User: The target is DNA ligase D 3'-phosphoesterase domain-containing protein.

Target sequence: MPTFVVHEHWATAHHFDFRLEMDGVLKSWAVPKGPPLESGTKRLAIAVEDHALEYGSFEGTIPEGGYGAGKVTIWDRGEYVLMEREPHMILIDIQGARLRGPYVLIFMKEERGQEQWLLFKKSS

Starting nanobody, numbered sequentially along the chain: EVQLVESGGGLVQPGRSLTLSCAASGFTVADSFMGWYRQAPGKQRELVAAIDDVTTFYADSVKGRFTISRDNAKNSIYLQMNSLRPEDTALYYCAALPDTTYSFYWGQGTQVTVSS

Model: Nothing here is measured: structures and outcomes alike are computed predictions.

User: The first round is D52→M + D53→H + F57→I in CDR2, with D99→N in CDR3. What happens?

Model: Computed binding goes down, so the starting design remains the incumbent. Binder D52 and D99 lose their salt bridges to target K42 and K122, and D53 its hydrogen bond to target S123. I57 keeps target L118 but trades M108 for K42. Lost charge pairing is a plausible cause, though no mutation is isolated.

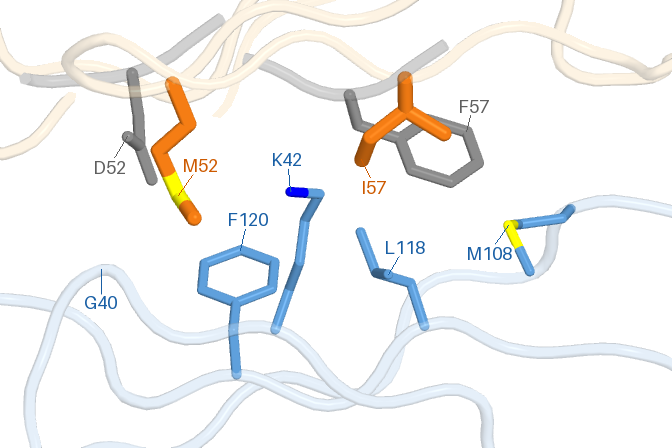
F57→I and D52→M near target K42, M108 and F120, with old side chains gray, new ones orange and target residues blue. Dashes in these pictures mark polar contacts in a single prediction; the text counts only contacts that most of the models share.

User: What about F104→P in CDR3?

Model: It is predicted to bind far worse. F104 lies against target M89 and I106 while its backbone hydrogen-bonds to target E86, whereas the mutant cannot be placed reliably. Proline lacks both the aromatic ring and a backbone NH, and may distort the loop.

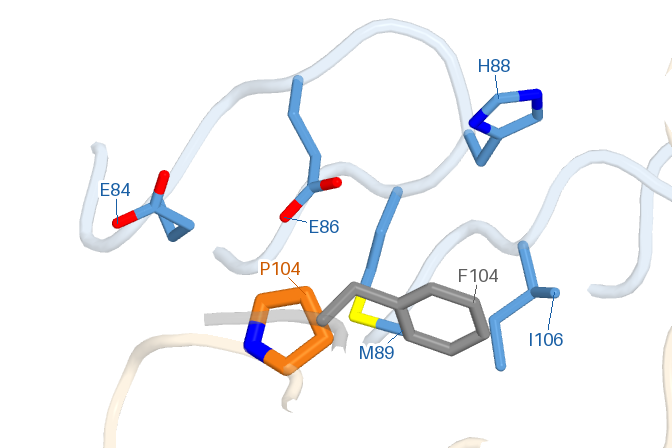
F104→P beside target E86, M89 and I106.

User: And V54→Y in CDR2?

Model: It outperforms the start in silico and becomes the incumbent. Valine reaches only target G40, while tyrosine also covers S39 and S123. Its broad ring probably suits the small residues of these target loops.

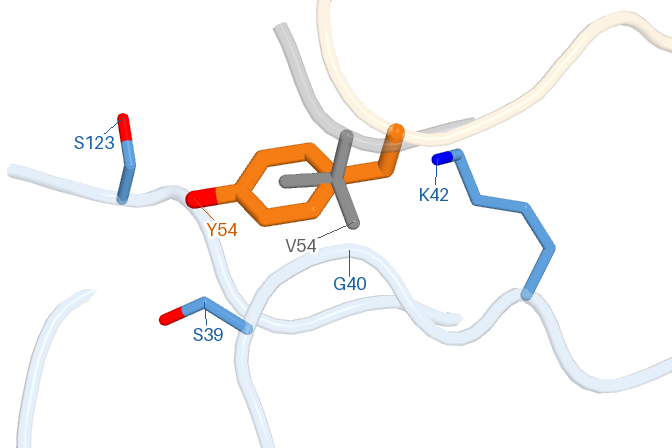
V54→Y with target S39, G40 and S123.

User: How does F33→M + Y54→A + T55→D + L97→F fare?

Model: It is far inferior by the score. In the incumbent, CDR1's F33 rests on target I106 and F120, Y54 covers the target loops, T55 hydrogen-bonds to target K42, and CDR3's L97 meets target M89, V104 and K122. No dependable complex emerges for the mutant, so the blame cannot be divided.

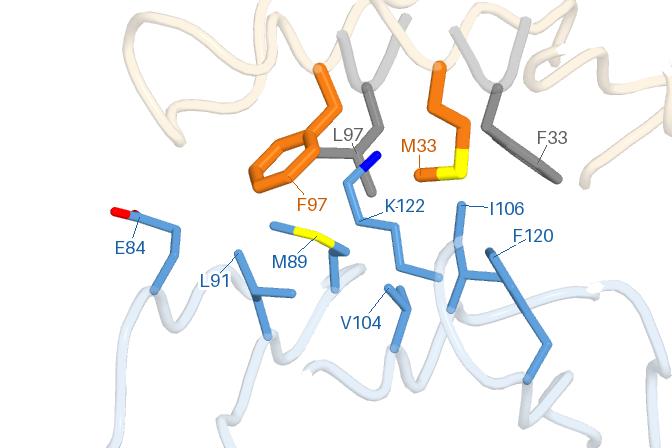
L97→F and F33→M among target M89, V104, I106 and F120.

User: What does D52→W do?

Model: Computed binding drops sharply. Tryptophan gives up the salt bridge to target K42, instead lying against G40, K42 and F120 and hydrogen-bonding to the G40 backbone. Binder Y54 loses target S39 and G40, and binder T55 its hydrogen bond, suggesting that the bulky ring displaces its neighbors.

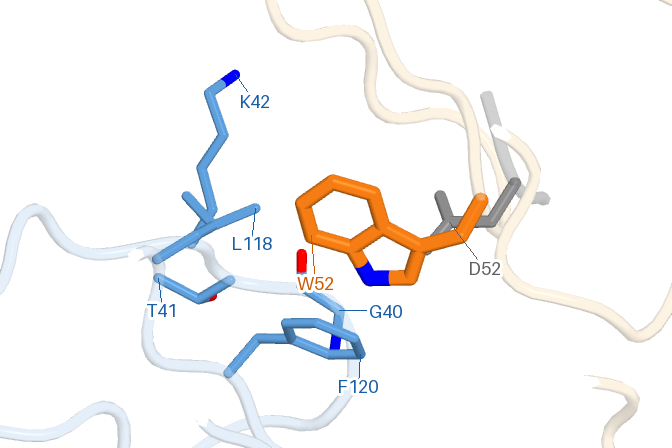
D52→W near target G40, K42 and F120.

User: What about F104→Y?

Model: It is predicted to bind far better and takes over as incumbent. Tyrosine keeps the backbone bond to target E86 and the packing against M89 and I106, and adds H88, while binder L97 and D99 lose contacts with target K122. A polar-tipped ring may suit this partly polar patch, but the contacts do not fully explain so large a gain.

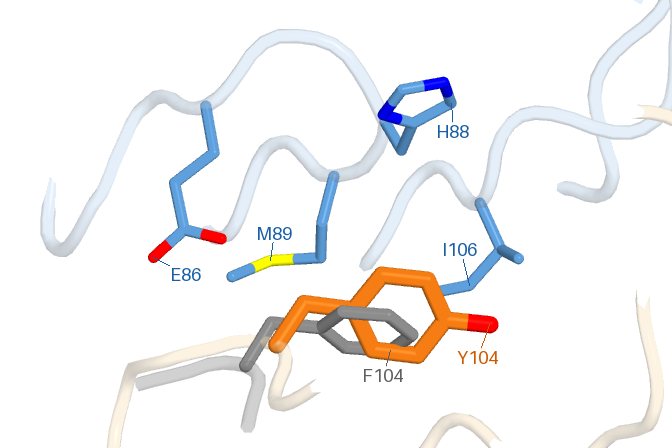
F104→Y with target E86, H88, M89 and I106.

User: Next is V29→I + Y54→G + T55→S + Y104→F. How does it do?

Model: It underperforms badly in silico. G54 loses target S39 and G40, S55 loses the hydrogen bond to target K42, and F104 loses target H88. Binder position 29 has no lasting contact either way. New salt bridges from binder D52 and D99 to target K122 do not compensate, plausibly because both tyrosines are gone.

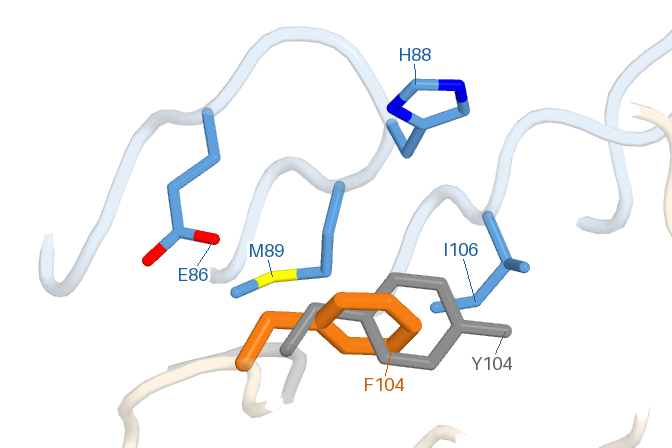
Y104→F beside target H88, M89 and I106.

User: And T55→G + D99→S + Y102→T + S103→K?

Model: Computed binding goes up, and all four mutations carry forward. G55 drops the hydrogen bond to target K42, T102 keeps target L91 but leaves M83, and S99 only grazes target K122, which binder L97 regains. K103 lightly touches target E84, E86 and M89. A more positive CDR3 may suit those glutamates, but no single mutation can take the credit.

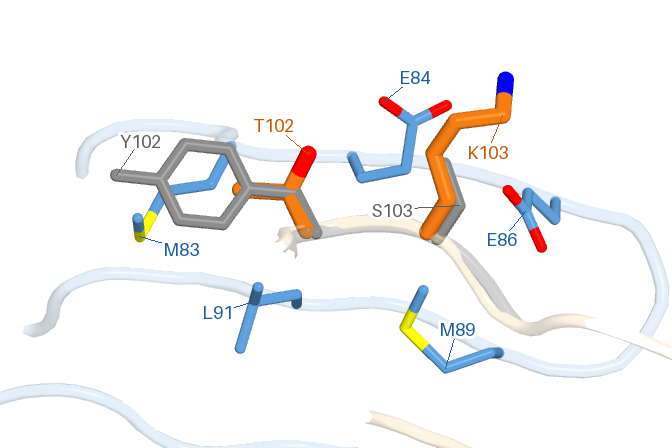
Y102→T and S103→K near target M83, E84, E86 and L91.

User: What comes of K103→R?

Model: Predicted binding is about the same, so K103 stays. Arginine turns a glancing contact with target E86 into a salt bridge, and the backbones of binder P98 and T101 gain hydrogen bonds to target K122. Such polar contacts may only repay the cost of shedding water.

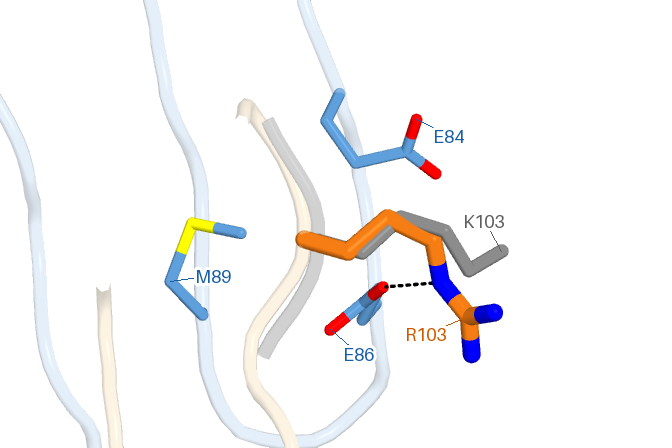
K103→R with target E84, E86 and M89.

User: How about Y54→L?

Model: It is inferior to the incumbent by the score. Leucine keeps target G40 but loses S39 and the hydrogen bond that tyrosine now makes to S123. Binder Y104 also loses its backbone bond to target E86. Hydrophobicity alone seems insufficient at position 54.

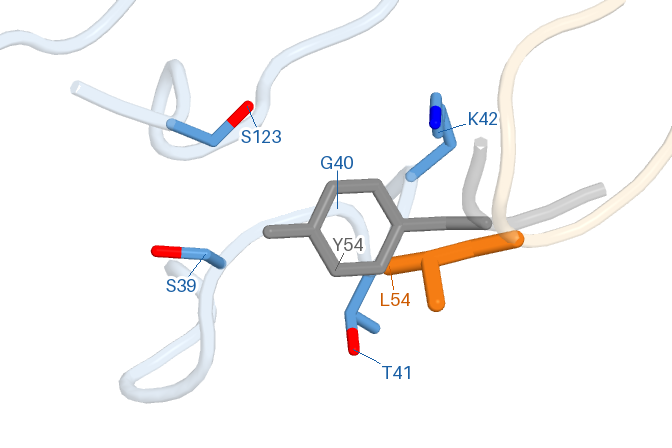
Y54→L beside target S39, G40 and S123.

User: And T102→R?

Model: It roughly ties in silico, and T102 stays. Arginine keeps target L91 and also reaches M83, presumably through its long aliphatic stem, yet covering M83 appears to add little.

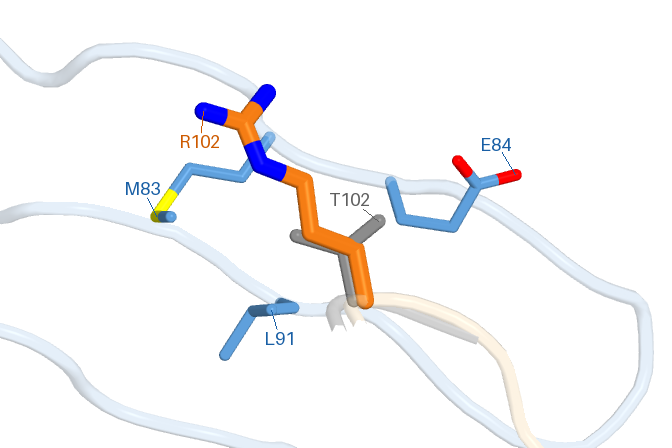
T102→R near target M83, E84 and L91.

User: This round is A30→S + Y54→L + F57→W + T101→S. What is the result?

Model: The design is predicted to bind worse. L54 covers target S39 and G40 but cannot hydrogen-bond to S123. W57 keeps target M108 and L118, S30 stays clear of the target, and S101 still just skims target K122. Since Y54→L also loses alone, it is the likeliest cause.

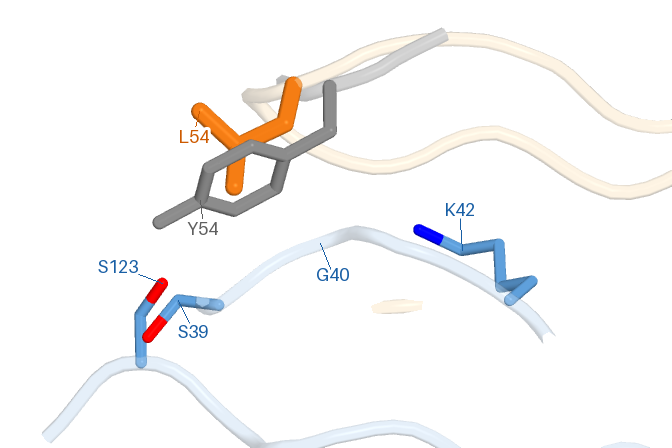
Y54→L with target S39, G40, K42 and S123.

User: What about Y54→K + G55→S + T102→D + Y104→L?

Model: Computed binding falls. S55 gains hydrogen bonds to target G40 and K42, and D102 a salt bridge to target K122. However, K54 retains only target G40, and L104 loses the backbone bond to target E86 while keeping its packing partners. The new polar contacts apparently cannot replace the tyrosines.

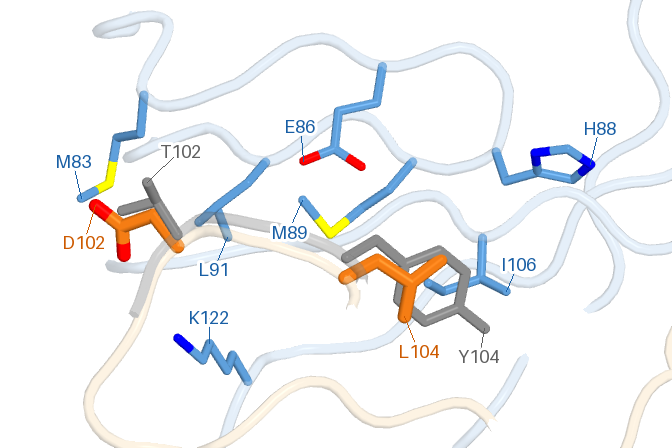
Y104→L and T102→D among target E86, H88, L91 and K122.

User: And D31→T + D53→E + Y54→P + G55→S?

Model: In silico, it underperforms the incumbent. Binder positions 31 and 53 make no stable contact before or after. P54 lets go of target S39, G40 and S123, which probably outweighs the hydrogen bond that S55 gains to target K42.

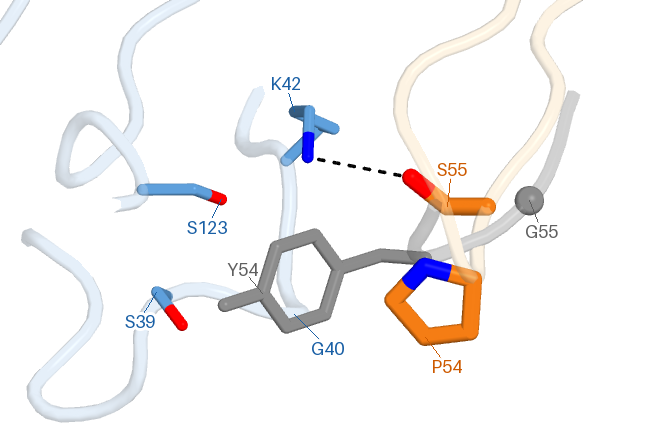
Y54→P and G55→S near target S39, G40, K42 and S123.

User: How does Y104→H compare?

Model: It is predicted to bind worse. Histidine preserves the backbone bond to target E86 and the contact with M89, but loses H88 and I106. Its smaller, more polar ring probably fills this patch less well.

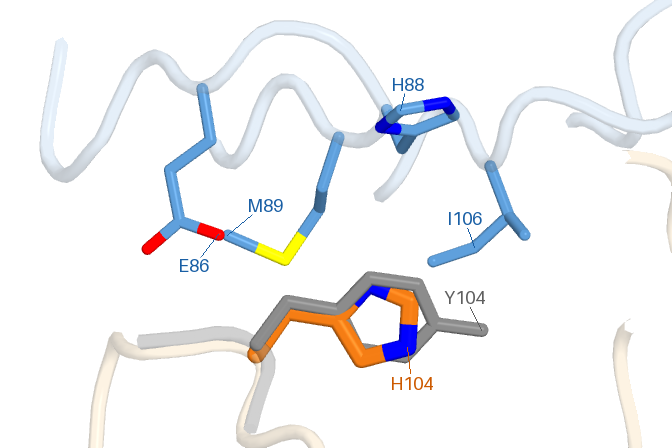
Y104→H beside target E86, H88, M89 and I106.

User: What happens with S99→D + T102→L + K103→S + Y104→F?

Model: By the score, it is inferior. Here F104 keeps all of tyrosine's partners, including target H88, and L102 adds target E84. D99 and S103 make only faint contact, while binder L97 swaps target K122 for M89. The contacts give no clear explanation, though the missing hydroxyl or a more negative loop could matter.

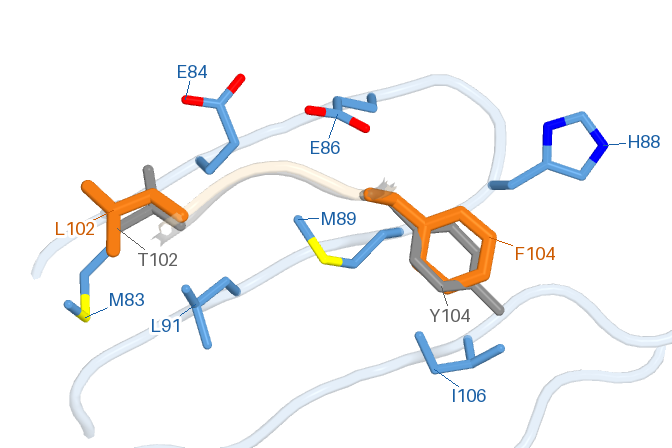
Y104→F and T102→L with target E84, H88, M89 and L91.

User: And Y54→M + L97→Y + P98→L + K103→R?

Model: Computed binding goes down steeply, with no trustworthy arrangement to inspect. The mutations remove Y54's ring from the target loops, enlarge L97 where it meets target V104 and K122, and replace a proline that may shape CDR3. K103→R is neutral alone, so suspicion falls on the others.

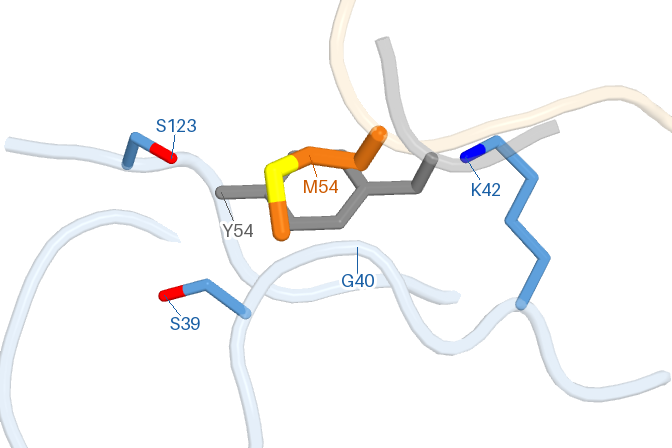
Y54→M near target S39, G40 and S123.

User: What about Y54→E + T102→H + K103→Y + Y104→K?

Model: It underperforms by a wide margin in silico, and its position on the target is uncertain. Charged, flexible side chains replace the rings that cover target S39 and G40 on one side and H88, M89 and I106 on the other. That is a likely cause, though the other mutations may contribute.

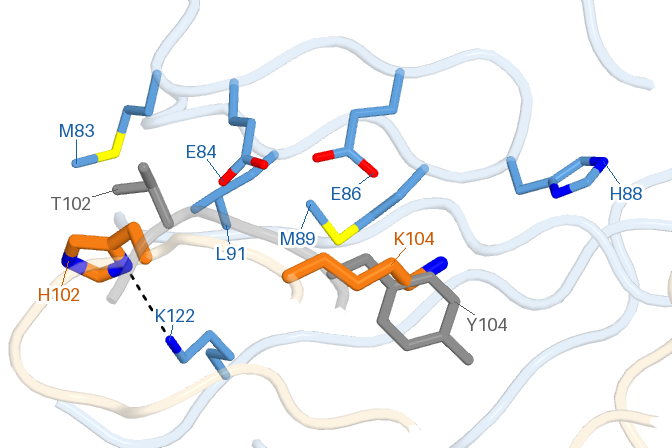
Y104→K and T102→H among target E86, H88, M89 and L91.

User: What does F57→S do?

Model: Computed binding is essentially unchanged, and the incumbent stands. Phenylalanine leans on target M108 and L118, while serine makes no lasting contact, so that packing seems dispensable.

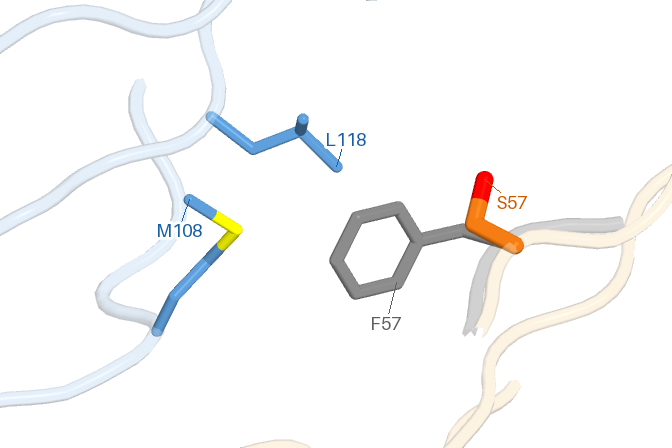
F57→S beside target M108 and L118.

User: Which design is best overall?

Model: The incumbent from round eight, predicted to bind far better than the start, with a confidently modelled interface. It carries V54→Y + T55→G + D99→S + Y102→T + S103→K + F104→Y.

Its sequence: EVQLVESGGGLVQPGRSLTLSCAASGFTVADSFMGWYRQAPGKQRELVAAIDDYGTFYADSVKGRFTISRDNAKNSIYLQMNSLRPEDTALYYCAALPSTTTKYYWGQGTQVTVSS

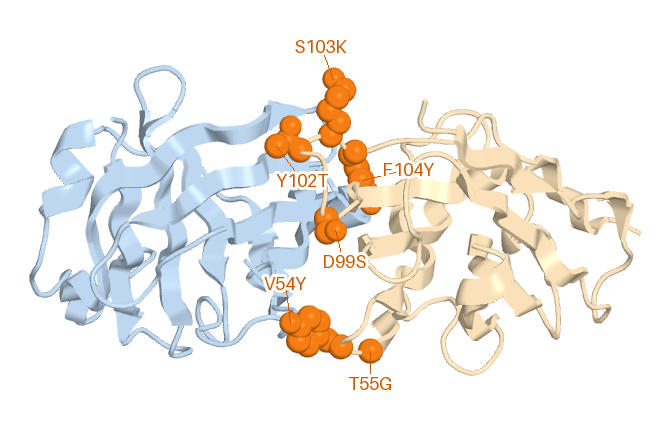
The final complex, with the target pale blue, the binder pale orange and side chains that differ from the start as orange spheres.

User: What does this target want from a binder?

Model: The predictions favor tyrosine at binder 54, covering target S39 and G40 and hydrogen-bonding to S123, and at binder 104, against target H88, M89 and I106 with a backbone bond to E86. Each improves computed binding as a single mutation, and every design that replaces either falls behind.

They also favor a small acidic residue at binder 52, paired with target K42. Hydrophobic F33 sits on target I106, L118 and F120, and L97 on target V104 and K122, though neither is mutated alone. The framework adds contacts that the rounds leave untested: Y37 and L47 hydrogen-bond to the backbone of target F107 and M108, and W106 meets target H88.

Binder positions 57 and 102 are more tolerant, and lysine or arginine serves at 103, near the target's glutamates. The predictions argue against tryptophan at 52, proline or histidine at 104, and giving up either tyrosine for extra hydrogen bonds or salt bridges elsewhere.